The target is dynein light chain from Nosema.

Target sequence: MSDAQSVKEDKKESKEEPKNDEPVIEFDKSKKFPEEIKEEVRKALLPMLSKPSPTTISKNLVSMLNKKFGNGWNVVTGGHFSGSFTYIEGFYTECKVKDLVISIFKIYIPQK

Starting nanobody, numbered sequentially like the target rather than by an antibody scheme: EVQLVESGGGLVQAGGSLRLSCVASGINLKNNAAAWYRQPPGNERDWVATIVSTLTSYADSVKGRFTVSRDNAKNTLYLQMNSLEPEDTATYYCWDEPGAIWGQGTLVTVSS

Backbone model:
Amino acid sequence: MSDAQSVKEDKKESKEEPKNDEPVIEFDKSKKFPEEIKEEVRKALLPMLSKPSPTTISKNLVSMLNKKFGNGWNVVTGGHFSGSFTYIEGFYTECKVKDLVISIFKIYIPQK
Amino acid sequence: EVQLVESGGGLVQAGGSLRLSCVASGINLKNNAAAWYRQPPGNERDWVATIVSTLTSYADSVKGRFTVSRDNAKNTLYLQMNSLEPEDTATYYCWDEPGAIWGQGTLVTVSS
């Protein structure tokens, strides 16, 4: 047990505090999903988080995912909801940012 | 007629390696979602790995030890299995989304 009596005289946390406290984007660890796609999702999400819109987030993520990783992507963004989806195993994830939950998954698109 | 034929199974010592193959006919594996599943004796069929184009996803129990890949010229799906453990003992099946069929499987037995 440490007795943390941290009486600090000079808290130069001018740089220690997270500047521009960017919202944390957390992917559900229990979902299996390619890491390189998670990184692209993070990059695309960040600029949308200063003025988040569930509709805009879903549209922009689907557009980016289809362009970079092939068609068949779906994104559902919202607060508290429940749903059930059919998807390619290993290609479903959820991430949380602020009070939003973003479900991201790929389905098989039949080719004729 | 669509067919998936698995091969490459056998008896191997713990710590060893095996490479499984799944040859497809009647369909083209290129750009399709294809996967490996396994069924341990007396248990349900479990997902192992999926490949879509060049993107891969793995079950936690095999990540870092197994690698799924595809040779489009040979229309063949592979599973490279390294650092095998007795818990990997199972009949391994390949699965192709457009075909929606299973092969007869190939048995892998890992002895301690």

All structures, and all judgments of whether a mutation strengthens, weakens or maintains binding, come from computation rather than measurement.

The first step makes Thr50Phe in the nanobody's CDR2, where the threonine hydrogen-bonds to the backbone of target Glu89 and rests against target Phe91. The predicted effect is strongly negative, and the starting design remains the current lead. The variant cannot be placed reliably on the target, probably because phenylalanine lacks the hydroxyl and is too bulky for the site.

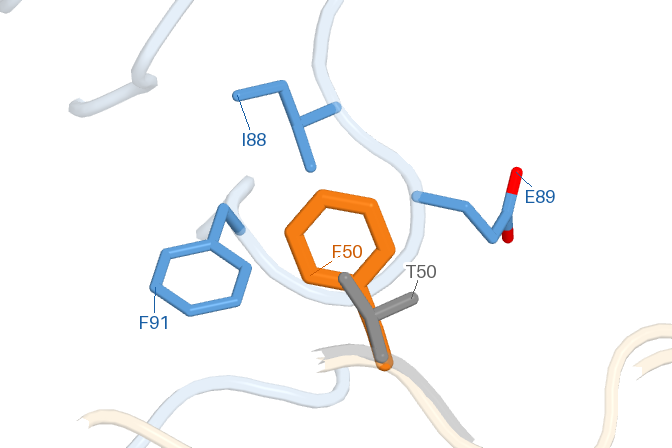
Thr50Phe overlaid on the lead's pose near Ile88, Glu89 and Phe91, with the old side chain gray, the new one orange and target residues blue. In every panel, a dashed line is a polar contact in that particular model; only those that persist from model to model count as bonds in the text.

Asn32Tyr enlarges a CDR1 residue that only grazes target Tyr108. This variant ranks lower. The tyrosine lies against target Tyr108 and Gln111, and binder Asn31 also reaches Gln111, but binder Leu55 loses target Glu36. The added contacts may come at a cost to the fit elsewhere.

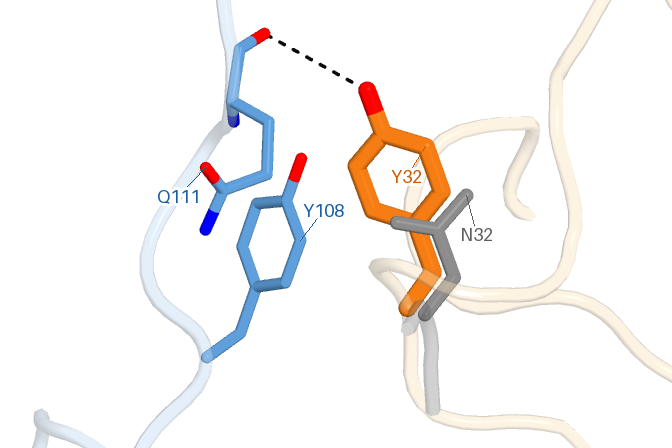
Asn32Tyr beside target Tyr108 and Gln111.

Step 3 pairs Ser57Asp in CDR2 with Glu97Ile in CDR3. Ser57 sits against target Pro34, Gly90 and Phe91 and hydrogen-bonds to the Gly90 backbone, while Glu97 has no stable contact. The pair is predicted to bind far worse. No dependable pose emerges; a charge in the serine's close-fitting site could be costly, though neither mutation is tested alone.

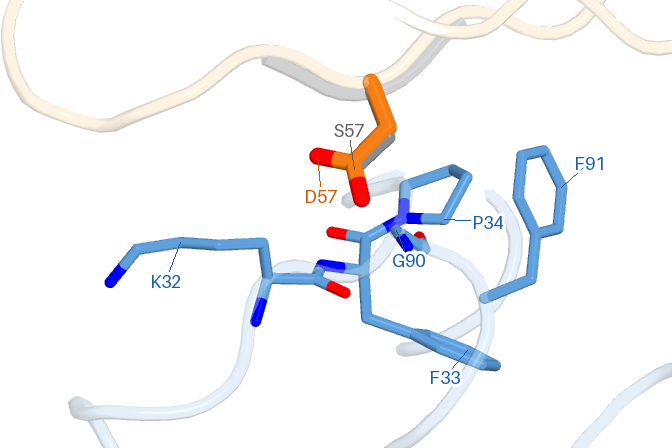
Ser57Asp overlaid on the lead's pose near target Pro34, Gly90 and Phe91.

Leu55Thr and Ser57Gly shrink two CDR2 side chains: the leucine that covers target Glu36, Ile37, Phe69 and Phe91, and the serine bonded to Gly90. The combination is computed to be highly unfavorable. Its placement is uncertain, plausibly because it gives up both nonpolar surface and a hydroxyl.

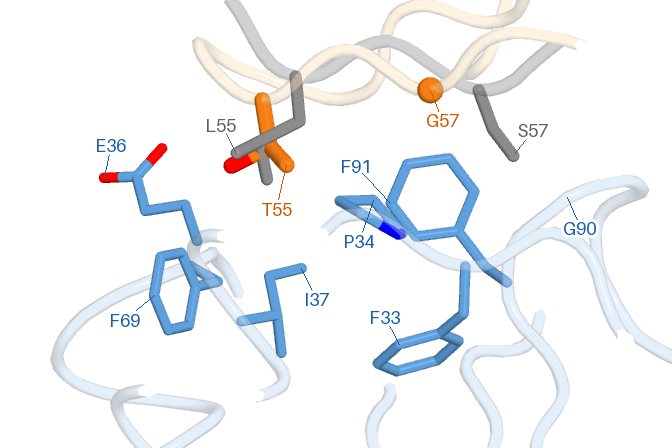
Leu55Thr and Ser57Gly with target Pro34, Ile37, Phe69, Gly90 and Phe91.

Step 5 tests Ser57Gly alone, removing the side chain that meets target Pro34, Gly90 and Phe91. It is predicted to destabilize the complex severely. Again the pose is unresolved. This mutation is enough to account for the preceding result, and suggests that the serine anchors CDR2.

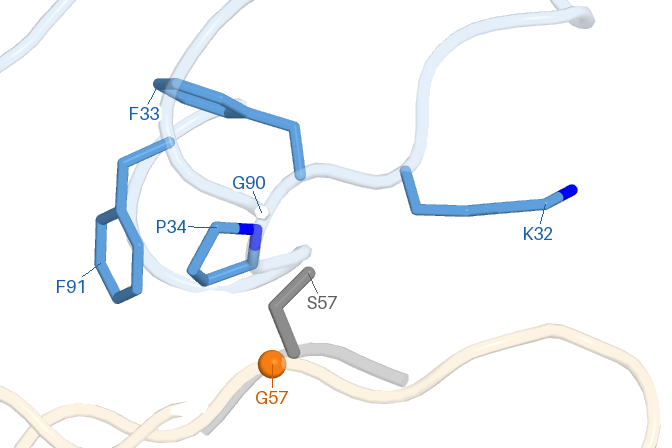
Ser57Gly near target Pro34, Gly90 and Phe91.

Asn32Gln, Thr50Asn and Leu55Phe together alter the light contact with target Tyr108, the hydrogen bond to Glu89 and the packing around Ile37 and Phe69. The triple mutant ranks far lower. It has no reliable pose, and although disturbing Thr50 is a plausible cause, the three effects cannot be separated.

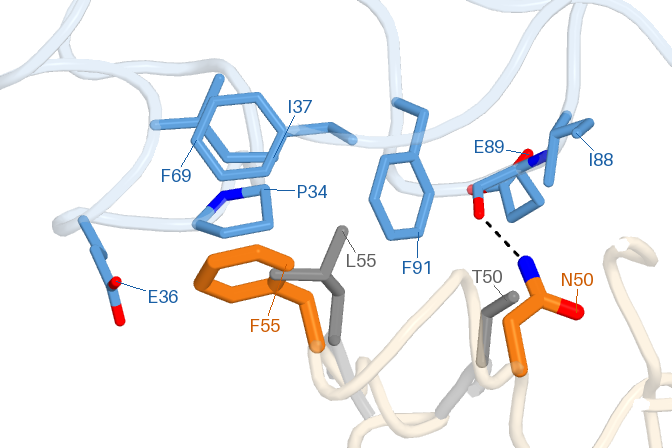
Leu55Phe and Thr50Asn with target Ile37, Phe69, Glu89 and Phe91.

Step 7 combines Ala33Val, at a CDR1 residue touching target Ile88, with Ser57Asn, at the serine bonded to Gly90. The predicted effect is sharply negative. No clear binding mode is found. Asparagine can form hydrogen bonds but may be too long to stand in for serine, and the valine may also contribute.

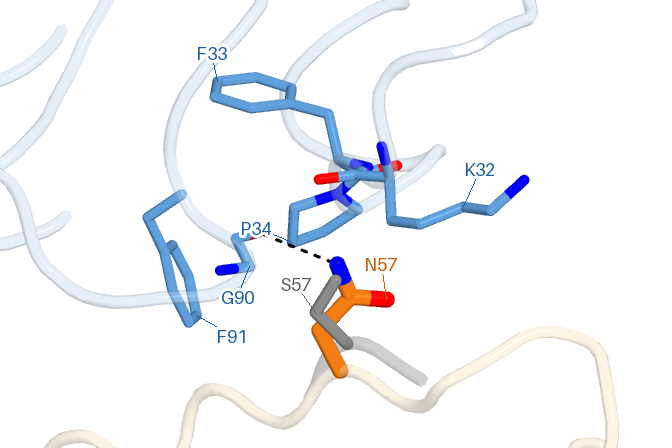
Ser57Asn near target Pro34, Gly90 and Phe91.

Leu55Val shortens the leucine over target Glu36, Ile37, Phe69 and Phe91, while Tyr58Asn replaces a CDR2 residue that brushes target Lys32. The ranking is essentially unchanged, and the lead stays. Valine keeps Ile37 and Phe69 and trades the other two for Pro34, and Asn58 still brushes Lys32. Binder Trp95 gains target Tyr108 as binder Val52 loses Ile88. A smaller aliphatic residue thus seems tolerable at position 55.

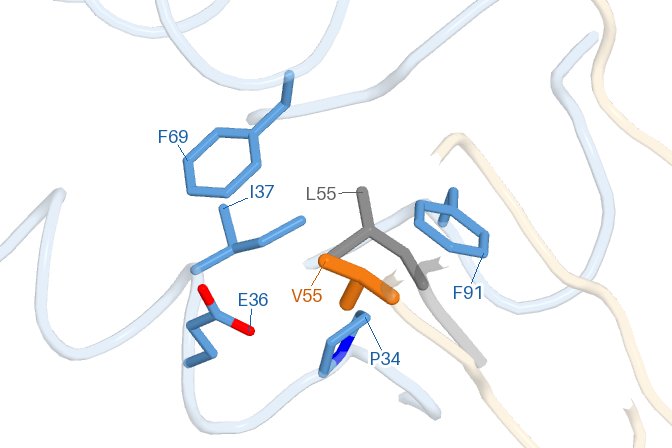
Leu55Val with target Pro34, Glu36, Ile37, Phe69 and Phe91.

Step 9 introduces Ala33Ile and Tyr58Leu, where the alanine touches target Ile88 and the tyrosine skims target Lys32. This design is predicted to bind worse. Ile33 reaches both Ile88 and Tyr108, but Leu58 has no lasting contact and binder Leu55 loses Glu36. The branched isoleucine may crowd the site, or the tyrosine may be missed.

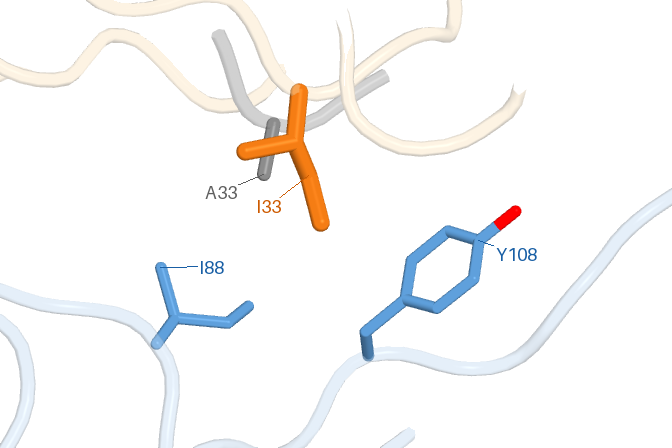
Ala33Ile beside target Ile88 and Tyr108.

Ala33Pro changes the same neighbor of target Ile88 on its own. The mutation is predicted to stabilize the complex, and the variant becomes the current lead. Proline contacts both Ile88 and Tyr108. Since isoleucine reached these too, the advantage may lie in a compact ring that adds nonpolar surface while stiffening CDR1.

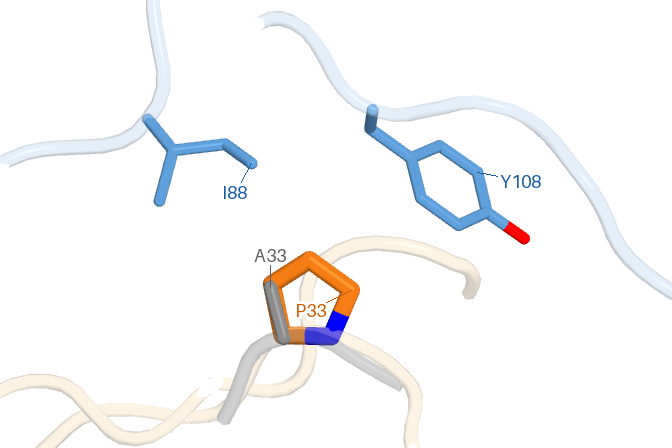
Ala33Pro beside target Ile88 and Tyr108.

Step 11 applies Ser57Trp and Glu97Leu. In the new lead, Ser57 contacts target Pro34 and Gly90 and retains its hydrogen bond, and Glu97 rests on target Tyr108. The variant ranks much lower. It cannot be positioned with confidence, most likely because an indole does not fit a space suited to serine, although Leu97 is not tested separately.

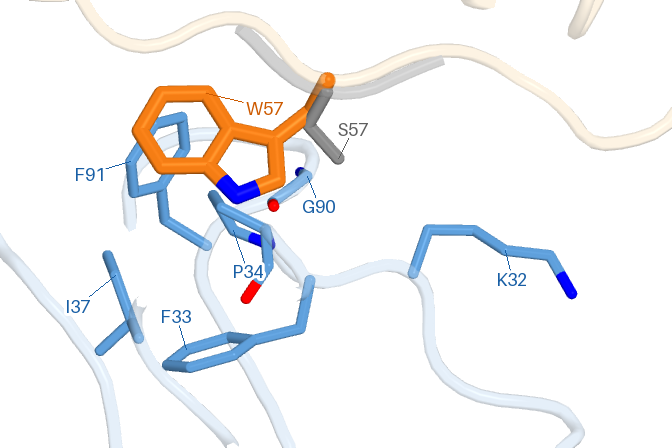
Ser57Trp overlaid on the lead's pose near target Pro34, Ile37, Gly90 and Phe91.

Glu97Gln removes the charge from the CDR3 residue lying on target Tyr108. The predicted effect is neutral, and the mutation is not kept. Glutamine leaves Tyr108 and only grazes target Ile88, so neither the charge nor that contact appears essential.

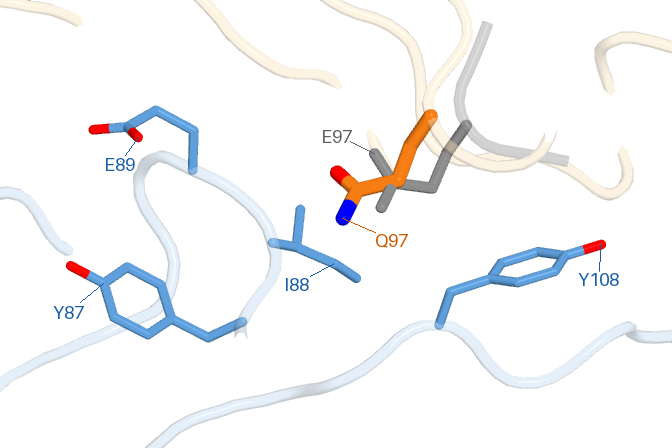
Glu97Gln among target Tyr87, Ile88, Glu89 and Tyr108.

Step 13 combines Pro33Asp, Leu55Val and Ser57Trp, at residues that respectively meet target Ile88 and Tyr108, the patch around Ile37 and Phe69, and Pro34 and Gly90. The set is computed to be very unfavorable. No credible pose results. Valine was tolerated earlier, so the bulky tryptophan and the charge beside Ile88 are likelier causes.

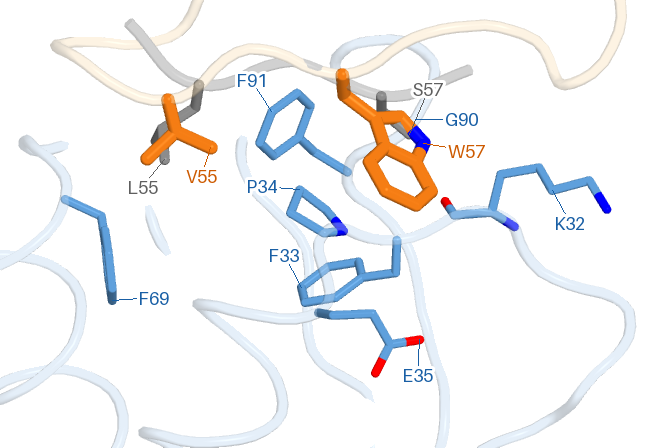
Ser57Trp and Leu55Val with target Pro34, Phe69, Gly90 and Phe91.

Asn28Thr and Lys30Glu change two CDR1 residues without stable target contacts, while Pro33Ala reverts the proline on target Ile88 and Tyr108. Binding is predicted to be worse. Thr28 and Glu30 stay out of contact, and alanine keeps only Ile88. This agrees with the benefit of proline in step 10, though the other mutations may play a part.

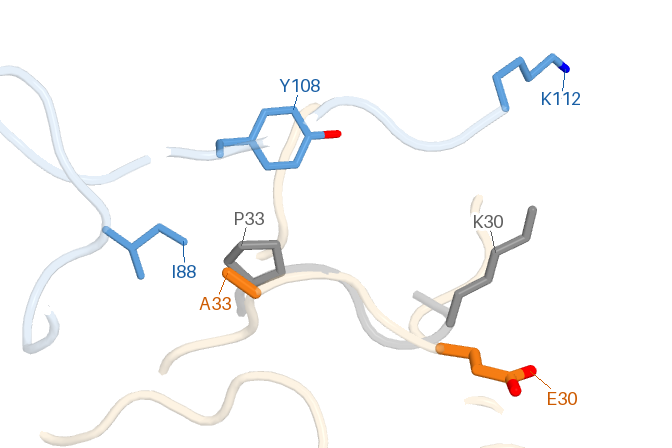
Pro33Ala and Lys30Glu with target Ile88, Tyr108 and Lys112.

Step 15 joins Thr54Arg, at a CDR2 residue with no steady partner, to Glu97Gln, at the contact with target Tyr108. The design ranks level with the current lead, which is retained. Arg54 finds no partner either, and Gln97 this time stays on Tyr108, leaving the interface much as it was.

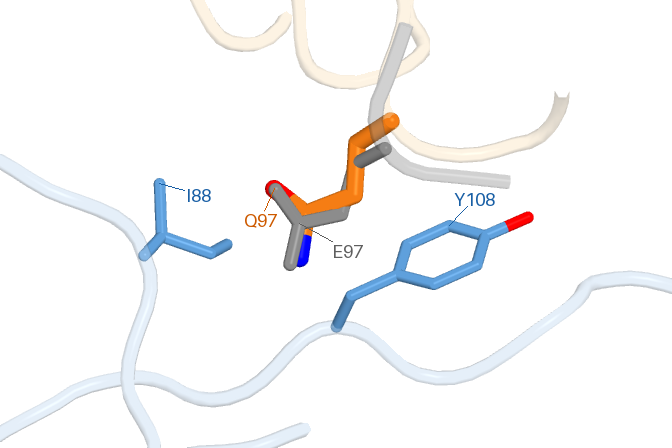
Glu97Gln beside target Ile88 and Tyr108.

Ser57Gly is next made in the Pro33 background, removing the serine that meets target Pro34 and bonds to Gly90. The predicted effect is heavily negative. The nanobody shifts on the target, and Gly57 makes only a glancing contact with Phe91. Proline at position 33 evidently cannot compensate for the serine.

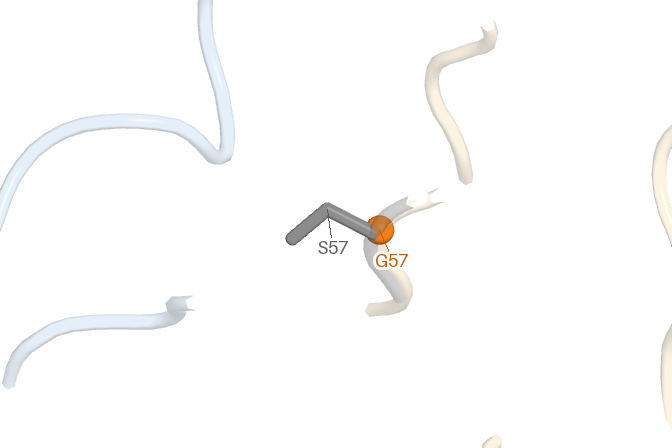
Ser57Gly, with the previous binder overlaid on the variant's pose.

Step 17 makes Asn32Leu, where the asparagine grazes target Tyr108, together with Thr54Arg at the noncontacting threonine. Predicted binding is about the same, and neither mutation is adopted. Leucine settles against Tyr108 as binder Glu97 loses it, so the two changes in contact may cancel. Arg54 remains unpaired.

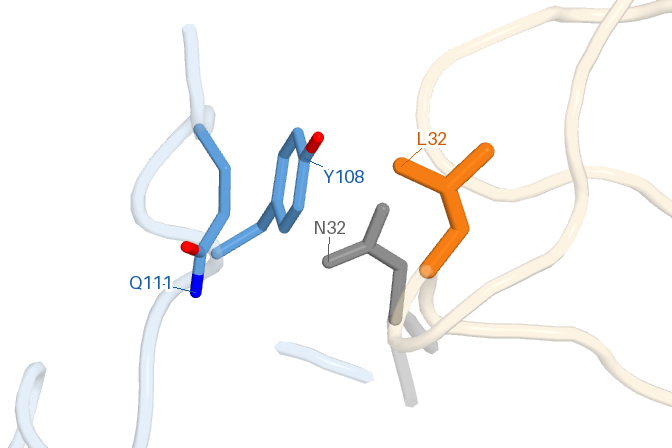
Asn32Leu beside target Tyr108 and Gln111.

Asn32Leu, Ser53Gly and Glu97Gln follow. Asn32 lightly touches target Tyr108, Glu97 rests on it, and Ser53 in CDR2 has no stable contact. This variant ranks higher and becomes the current lead. Leu32 lies on Tyr108, Gln97 brushes target Tyr87, and Gly53 makes no contact. Binder Val52 and Leu55 both gain target Lys106, while framework Asp60 no longer packs against target Lys32. Glycine may let CDR2 settle closer, but it is not tested alone, and the gain may need all three mutations.

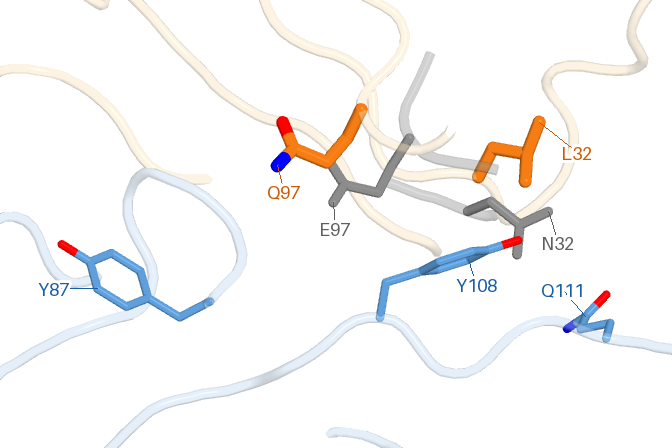
Glu97Gln and Asn32Leu with target Tyr87, Tyr108 and Gln111.

Step 19 adds Thr54Arg in CDR2 and Ala100Lys in CDR3, both at residues without steady target contacts. The pair is computed to be favorable and is carried forward. Neither new side chain engages the target consistently, but binder Gln97 now hydrogen-bonds to the backbones of target Tyr87 and Glu89. The effect may be indirect, through loop shape or overall charge; the contacts do not reveal which mutation is responsible.

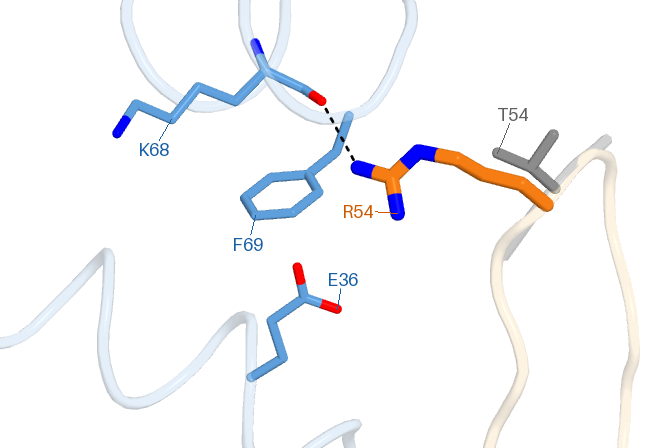
Thr54Arg near target Glu36, Lys68 and Phe69.

The best design overall carries Asn32Leu, Ala33Pro, Ser53Gly, Thr54Arg, Glu97Gln and Ala100Lys. It is predicted to bind far better than the starting nanobody, with a confidently modelled interface.

Final sequence: EVQLVESGGGLVQAGGSLRLSCVASGINLKNLPAAWYRQPPGNERDWVATIVGRLTSYADSVKGRFTVSRDNAKNTLYLQMNSLEPEDTATYYCWDQPGKIWGQGTLVTVSS

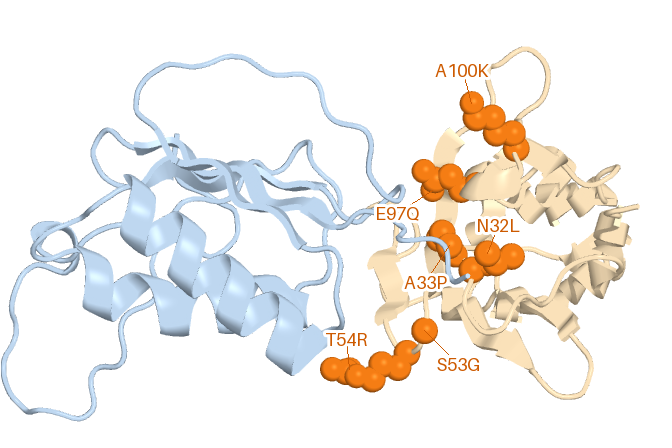
The final complex, with the target pale blue, the nanobody pale orange and side chains that differ from the start as orange spheres.

Against this target, the predictions favor a binder that grips the loop from Tyr87 to Phe91 through its backbone. Small hydroxyl side chains suit binder positions 50 and 57, with Thr50 bonding to target Glu89 and Ser57 to Gly90, and the amide residue Gln97 adds bonds to Tyr87 and Glu89. Nonpolar packing surrounds these bonds: binder Val52 meets target Ile88, Phe91 and Lys106, and an aliphatic residue at position 55 covers Ile37 and Phe69. Compact Pro33 bridges target Ile88 and Tyr108, with binder Leu32 and Pro98 also on Tyr108. In the framework, Trp47 lies against target Lys32, Glu89 and Gly90, and Lys63 forms a salt bridge with target Glu35, though neither position is varied. Gly53, Arg54 and Lys100 are favored only as parts of combinations.

The predictions argue most strongly against replacing Ser57 or Thr50, since every variant that does so ranks far lower. They also disfavor tyrosine at position 32 and, less certainly, isoleucine or aspartate at position 33. Additional contacts do not by themselves ensure better predicted binding.